The target is the invasion protein IalB from Rhodobacterales, a protein linked to pathogenesis; the sequence below may be only one domain of it.

Target sequence: MHRIAHLALALTLPVTAALAQGTPPVTNGTQFGDWMIQCQAVGVQQTQCSLVQELTLSETGALVARVLVTELQGGPAIVGHVPIGAYLPSGVAYHVVGDDTPQREMIWQRCLGSICEGALALDDAEIERLSEGTMRFGYRPAPGADPVVVNIQLDGFAEGVAAMFGGN

The site is a mixed surface. Strand residues Ala93, Tyr94, His95, Arg136, Phe137, Gly138, Tyr139 and Val149 form much of it, with Ser90 in a helix beside them. Loops supply Gly91, Asp99, Asp100, Thr101, Pro102, Gln103, Glu105, Arg140 and Pro147. Greasy and aromatic patches therefore lie close to positive charge at Arg136 and Arg140, and to negative charge at Asp99, Asp100 and Glu105.

The binder was an 87-residue helical minibinder.

Starting binder sequence: SDISLYSLEEIIELFLRAAAKGKLDNAEENLDQLFKSHPLDDDFKARLRETFAEYKAARAAAGGKPSPESERLYRQMYEMLAPVLAQ

Predicted complex (target, then binder):
Amino acid sequence: MHRIAHLALALTLPVTAALAQGTPPVTNGTQFGDWMIQCQAVGVQQTQCSLVQELTLSETGALVARVLVTELQGGPAIVGHVPIGAYLPSGVAYHVVGDDTPQREMIWQRCLGSICEGALALDDAEIERLSEGTMRFGYRPAPGADPVVVNIQLDGFAEGVAAMFGGN
Amino acid sequence: SDISLYSLEEIIELFLRAAAKGKLDNAEENLDQLFKSHPLDDDFKARLRETFAEYKAARAAAGGKPSPESERLYRQMYEMLAPVLAQ
């Protein structure tokens, strides 16, 4: 009479290697506070990533506003997307709440598909102004309409920008 | 841009606060934004601009510091804007 008890205590946890923080490039879907990294293929083996906050109507999913940071002309730029049909002569603007300097006037770049795009280059001082609190972002959705003005939360903006541009 | 990111009351406050701090370029830009974004009587806009120009001159004459004259002109601008806020 023999019983061999096979006690195999194999605590093999699959260790998914966590990538070290601060290693470029950024990963699609990474969240920095209220901001998320979104990456798109833009060519064969070429990816463009942006730091994004998007506001949509809950009932329809229709875009109200999108604010993002991406690389333009070798540096960070803040970009605003508004629905096509916007009254372009009124412009597109933002201001950090509590900032003593004037509202920023973004420069219309193009309209493509369902959106029109405004942009402004960022320097380190502007990124610092965008580091906490709230910015207001606004456009005129049709000739003679009242402006649409939305609050964009800035928690995670500076961290997200640093992750995108700090390792290059 | 004629987009106002702030209400009439809020942009008036930004103007007056910048003026009180002696940030006269910022105050002028807030005044410009007020006039671009909110309908106001043309004669009122001209009078407020003239009073603000006098305020800037009084601040400059005092080396950028408040003076009895600049304080009088600031109060005059405040009194001109108070009825606009009551609407």

Its opening loop, residues 1 to 6, lay along the strands and Ser90, while its first two helices faced Arg136 and the loop from Asp100 to Gln103. Each step below was tried on the best design so far, called the parent. Every structure and every verdict on binding here was computed from models; nothing was measured in a laboratory.

**Step 1: positions 10 and 33**

Two mutations came together: threonine in place of Glu10 and glycine in place of Gln33. Glu10, in the binder's first helix, formed a salt bridge with target Arg136. Gln33, in the second helix, hydrogen-bonded to target Gln103 and packed against it.

The pair was computed to be strongly unfavorable, so the parent stayed as it was. The modelled complex was too uncertain to give contacts for either new residue. Threonine has no charge to offer Arg136, and glycine has no side chain to reach Gln103, which may explain the fall, though the two effects cannot be separated.

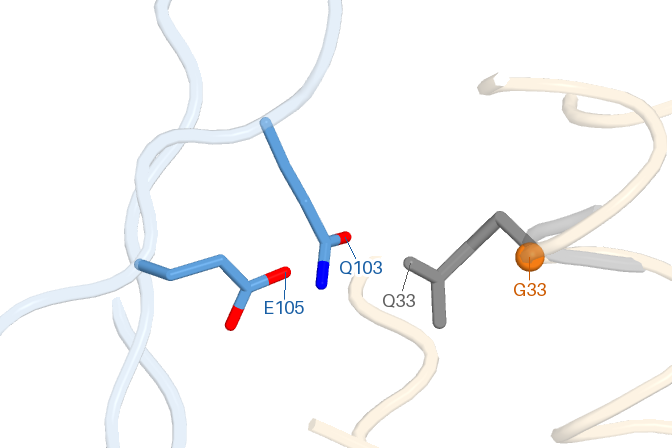
Glycine in place of Gln33, with the old side chain in gray, the new residue in orange and target residues Gln103 and Glu105 in blue. Here and below, any dashes link polar atoms that lie close in one sampled model; only those that persist from model to model count as bonds in the text.

**Step 2: positions 1, 2, 6 and 17**

This step put arginine in place of Ser1, threonine in place of Asp2, aspartate in place of Tyr6 and tyrosine in place of Arg17. Ser1 hydrogen-bonded to Glu105 and the backbone of Ser90. Asp2 bonded to Ser90 and made a salt bridge with Arg140. Tyr6 packed on His95 and Arg136 and hydrogen-bonded to His95, whereas Arg17 only grazed Asp100.

Predicted affinity stayed about level, and the parent was kept. Thr2 had little contact left and Tyr17 had none that lasted, but Asp6 held the hydrogen bond to His95 and added a salt bridge with Arg136. Arg1 kept a backbone hydrogen bond to Ser90. The likeliest reading is that losses at one end of the loop were offset by the new charge pair at the other.

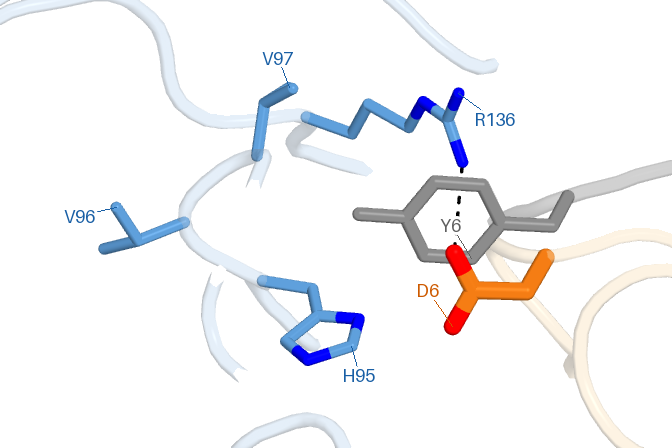
Aspartate in place of Tyr6, shown with target residues His95, Val96, Val97 and Arg136.

**Step 3: positions 6 and 30**

Here asparagine took the place of Tyr6, and phenylalanine the place of Asn30. In the parent, Tyr6 still packed on His95 and Arg136 and hydrogen-bonded to His95. Asn30, in the second helix, had no steady contact with the target.

The pair was computed to be favorable and became the new parent. Asn6 hydrogen-bonded to both His95 and Arg136, while Phe30 packed on Asp100, Thr101 and Pro102. A few loop contacts were lost, including packing of Ile3 on Arg140. The new aromatic surface against Pro102 probably helped, but no variant tested either mutation alone.

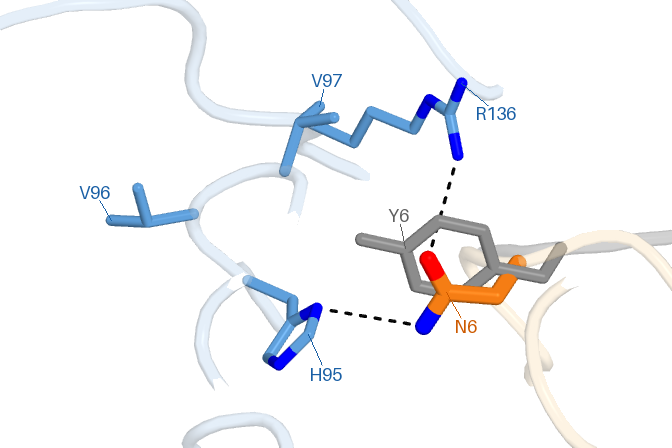
Asparagine in place of Tyr6, shown with target residues His95, Val96, Val97 and Arg136.

**Step 4: position 79**

A single mutation placed alanine at Glu79, in the binder's last helix. Glu79 had no steady contact with the target.

Predicted affinity was essentially unchanged, and the parent was retained. Ala79 made no target contact either, which fits a position away from the interface.

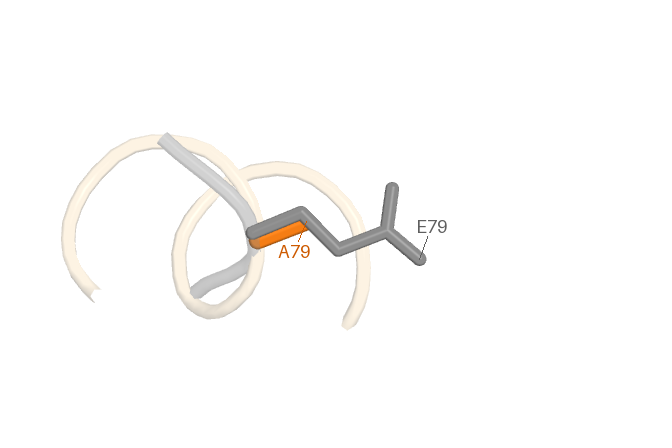
Alanine in place of Glu79, with no target residue close enough to be drawn.

**Step 5: positions 5 and 10**

Glycine replaced Leu5 and arginine replaced Glu10. Leu5 was the most widely connected residue of the loop: its side chain packed among Ala93, Tyr94, His95, Gln103, Arg136 and Val149, and its backbone hydrogen-bonded to Gln103 and Arg136. Glu10 still held its salt bridge with Arg136.

Predicted affinity fell sharply, leaving the parent in place. No contacts could be read with confidence for Gly5 or Arg10. Glycine removes the greasy side chain and arginine sets like charge against Arg136; either could account for the drop.

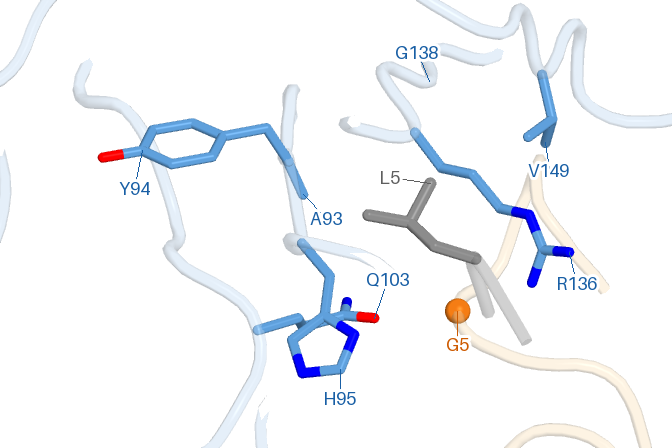
Glycine in place of Leu5, laid onto the parent's pose, with target residues Ala93, Tyr94, His95, Gln103, Arg136, Gly138 and Val149.

**Step 6: position 3**

Leucine was placed at Ile3, alone. Ile3 packed on Ser90, Gly138, Tyr139 and Pro147, and its backbone hydrogen-bonded to Gln103.

The mutation was computed to be neutral, so it was not carried forward. Leu3 kept the backbone bond and the packing on Gly138, Tyr139 and Pro147, exchanging Ser90 for Val92. Two greasy side chains of similar size appear to serve about equally well here.

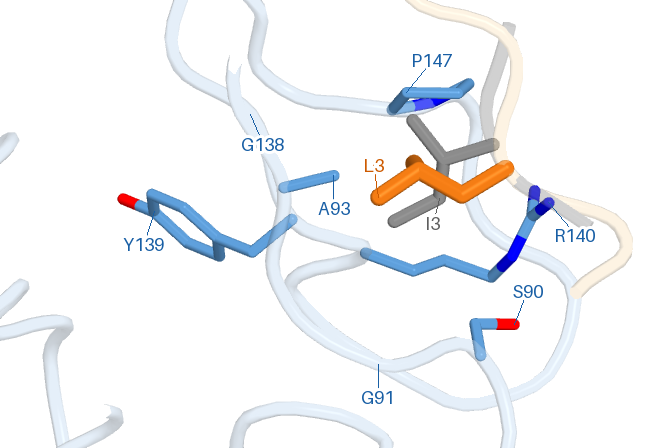
Leucine in place of Ile3, shown with target residues Ser90, Gly91, Ala93, Gly138, Tyr139, Arg140 and Pro147.

**Step 7: positions 3 and 14**

Glutamine replaced Ile3, and arginine replaced Leu14. Ile3 had the contacts just described. Leu14, in the first helix, packed on Asp100.

This pair was computed to be strongly unfavorable, and the parent did not change. Neither new residue had a reliably modelled contact. Polar glutamine may suit the greasy ground around Tyr139 and Pro147 poorly, but arginine at position 14 arrived with it and may share the blame.

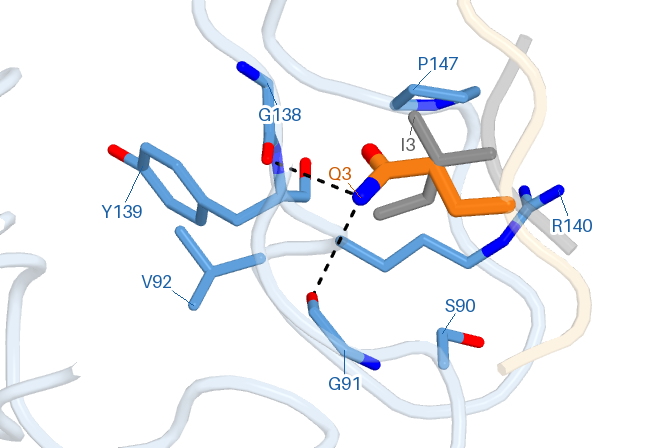
Glutamine in place of Ile3, shown with target residues Ser90, Gly91, Val92, Gly138, Tyr139, Arg140 and Pro147.

**Step 8: position 29**

Lysine was placed at Glu29, again as a lone mutation. Glu29, in the second helix, packed on Pro102.

Predicted affinity rose by a large margin, and Lys29 entered the parent. It packed on Pro102 just as glutamate had. Elsewhere, Gln33 regained its hydrogen bond to Gln103 and Ile3 its packing on Arg140, while Asn6 lost its bond to Arg136. Since the direct contact did not change, charge is the likelier cause: a positive side chain should sit more easily than a negative one near Asp99 and Asp100.

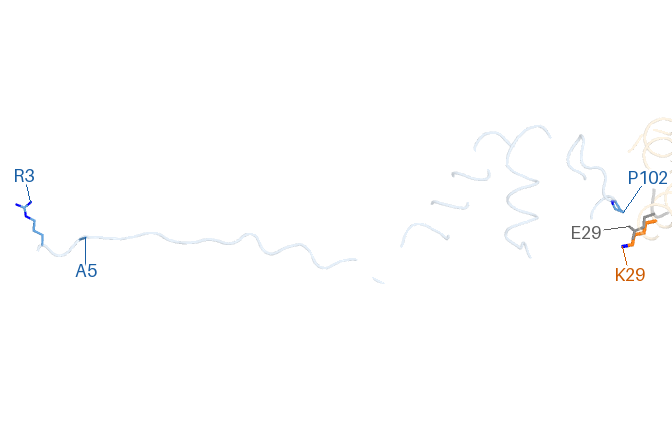
Lysine in place of Glu29, shown with target residues Arg3, Ala5 and Pro102.

**Step 9: positions 2 and 3**

Isoleucine replaced Asp2 while glutamine replaced Ile3. Asp2 hydrogen-bonded to Ser90, packed on it and formed a salt bridge with Arg140. Ile3 packed on Ser90, Tyr139, Arg140 and Pro147, with its backbone bonded to Gln103.

The result was computed to be strongly unfavorable; the parent stood. Ile2 packed on Glu105 instead. Gln3 kept the backbone bond to Gln103, packed on Gly138 and Tyr139, and its side chain hydrogen-bonded to the backbone of Tyr139. Those contacts evidently did not compensate, perhaps because Arg140 had lost its charged partner.

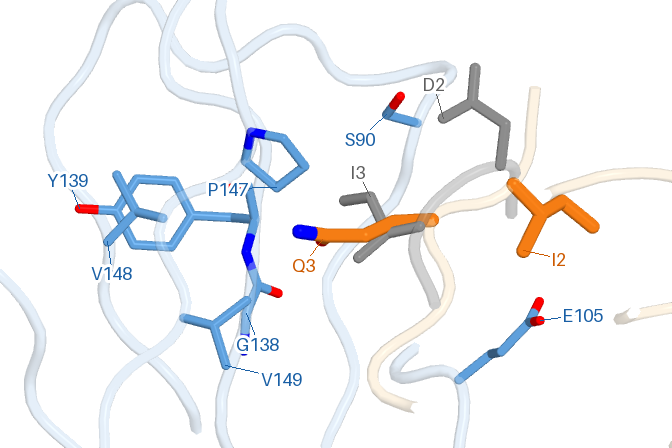
Isoleucine in place of Asp2 and glutamine in place of Ile3, with target residues Ser90, Glu105, Gly138, Tyr139, Pro147, Val148 and Val149.

**Step 10: position 10**

Glutamine took the place of Glu10, with nothing else altered. Glu10 formed the salt bridge with Arg136.

Predicted affinity fell steeply, and Glu10 remained in the parent. Gln10 made only slight contact with Arg136, although Phe30 now also packed on Asp100. Glutamine is close to glutamate in size but carries no charge, so the lost charge pair is the probable cause.

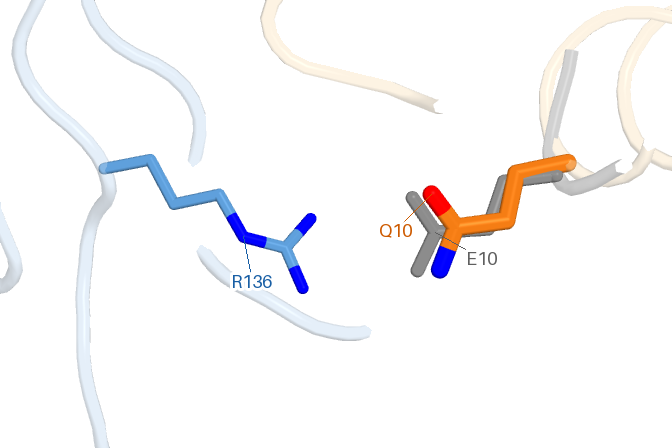
Glutamine in place of Glu10, shown with target residue Arg136.

**Step 11: positions 2 and 10**

Asparagine replaced Asp2 and leucine replaced Glu10. These were the two acidic residues paired with Arg140 and Arg136, and Asp2 also bonded to Ser90.

The combination was computed to be strongly unfavorable, with no change to the parent. Contacts for Asn2 and Leu10 could not be modelled reliably. Both mutations remove negative charge facing an arginine, but the loss at position 10 might be enough by itself, so asparagine at position 2 remains unjudged.

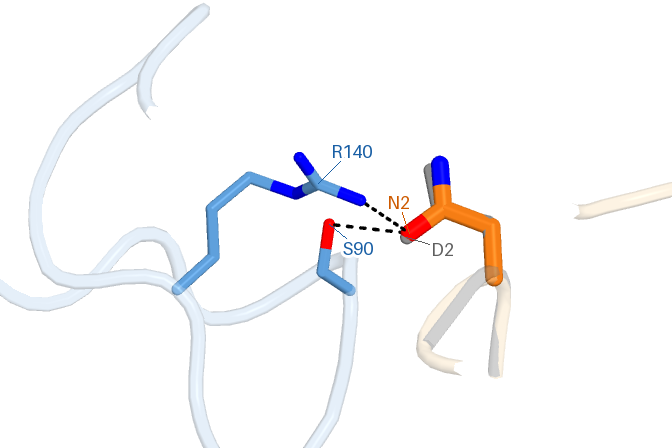
Asparagine in place of Asp2, shown with target residues Ser90 and Arg140.

**Step 12: positions 10, 14, 29 and 30**

Four mutations were combined: glutamine in place of Glu10, phenylalanine in place of Leu14, glutamate in place of Lys29 and tyrosine in place of Phe30. Glu10 paired with Arg136, Leu14 packed on Asp100, Lys29 on Pro102, and Phe30 on Thr101 and Pro102.

Predicted affinity dropped heavily, and the parent was kept. Phe14 and Glu29 reproduced the old packing, and Tyr30 added hydrogen bonds to the backbone of Asp100 and Thr101. Gln10 had no steady contact. The two charge changes, each unfavorable when tested singly in the same sense, probably outweighed those gains; the aromatic swaps cannot be judged.

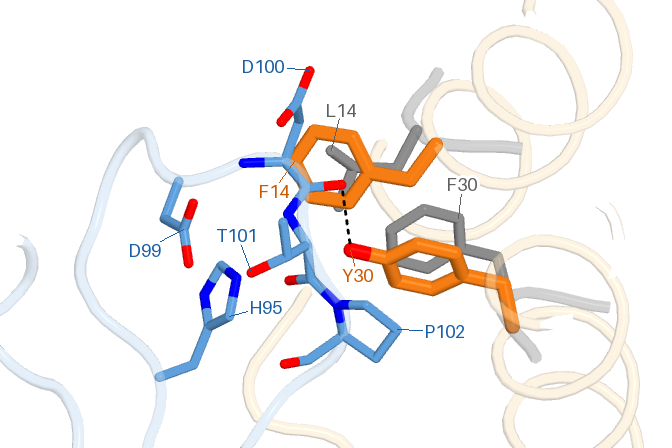
Phenylalanine in place of Leu14 and tyrosine in place of Phe30, with target residues His95, Asp99, Asp100, Thr101 and Pro102.

**Step 13: positions 3, 6, 21 and 56**

Lysine replaced Ile3, tyrosine replaced Asn6, serine replaced Lys21 and arginine replaced Lys56. Ile3 packed on Ser90, Tyr139, Arg140 and Pro147. Asn6 made slight contact with His95, Gln103 and Arg136, Lys21 formed a salt bridge with Asp100, and Lys56 touched nothing on the target.

The set was computed to be strongly unfavorable, so none of it was adopted. Lys3 kept its backbone bond to Gln103 and packed on Gly138, Tyr139 and Pro147. Tyr6 packed on His95 and Arg136, and Lys23 took over the salt bridge with Asp100. A charged lysine in a largely greasy spot near Arg140 may have been costly, but the step does not isolate it.

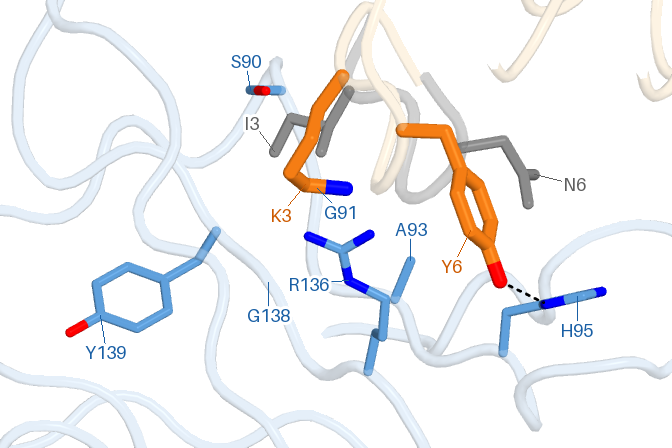
Lysine in place of Ile3 and tyrosine in place of Asn6, with target residues Ser90, Gly91, Ala93, His95, Arg136, Gly138 and Tyr139.

**Step 14: positions 3, 4, 5 and 18**

Proline replaced Ile3, alanine replaced Ser4, phenylalanine replaced Leu5 and serine replaced Ala18. Ile3 and Leu5 held the packing and backbone bonds already described; Ser4 only brushed Gln103, and Ala18 made no steady contact.

Predicted affinity fell sharply, and the parent survived intact. The modelled pose was too uncertain to assign new contacts. Phenylalanine is bulkier than leucine and may not fit among the strand residues, though proline next door could matter as much.

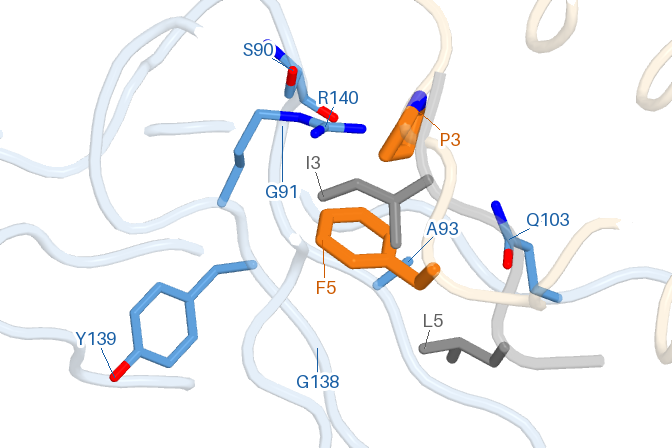
Proline in place of Ile3 and phenylalanine in place of Leu5, with target residues Ser90, Gly91, Ala93, Gln103, Gly138, Tyr139 and Arg140.

**Step 15: positions 7, 38, 51 and 79**

Threonine replaced Ser7, phenylalanine replaced His38, valine replaced Thr51 and alanine replaced Glu79. None of the four original residues had a steady contact with the target.

The group was computed to be favorable, and all four mutations joined the parent. The new residues made no steady target contact either, and the interface lost Ser1's hydrogen bond to Glu105 and Gln33's packing on Gln103. The contacts do not explain the gain.

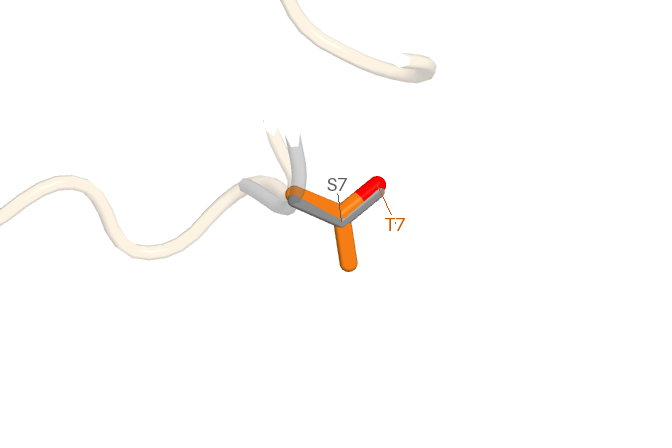
Threonine in place of Ser7, with no target residue close enough to be drawn.

**The final design and what this target wants**

The last parent was the best design overall, with predicted affinity far above the start. It carried Asn6, Thr7, Lys29, Phe30, Phe38, Val51 and Ala79.

Final binder sequence: SDISLNTLEEIIELFLRAAAKGKLDNAEKFLDQLFKSFPLDDDFKARLREVFAEYKAARAAAGGKPSPESERLYRQMYAMLAPVLAQ

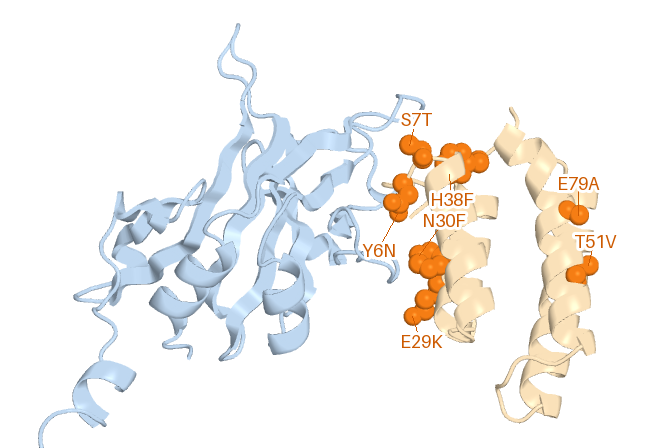
The whole final complex, with the target in pale blue, the binder in pale orange and the side chains that differ from the start as orange spheres.

The predictions most clearly favor glutamate at position 10, facing Arg136. Its uncharged near-twin glutamine was strongly unfavorable alone, and threonine, arginine and leucine all appeared in failing combinations. At position 29 they favor lysine over glutamate, near the acidic loop beside Pro102.

The opening loop wants greasy side chains at positions 3 and 5. Isoleucine and leucine were equivalent at position 3, while glutamine, lysine and proline came only in strongly unfavorable sets. Leucine is the safe choice at position 5, since glycine and phenylalanine fared badly in company. Aspartate at position 2 suits Ser90 and Arg140, yet threonine was tolerated within one neutral set, so its need is less certain.

Position 6 seems more flexible: asparagine belongs to the best design, and aspartate was tolerated in that same neutral set. Phenylalanine at position 30 offers useful packing on Thr101 and Pro102, though its benefit was never separated from that of Asn6. Leu14, Lys21 and Gln33 also make contacts worth keeping, but were changed only alongside other residues. Above all, the predictions advise against removing or reversing the charge opposite Arg136, and against adding negative charge beside Asp99 and Asp100.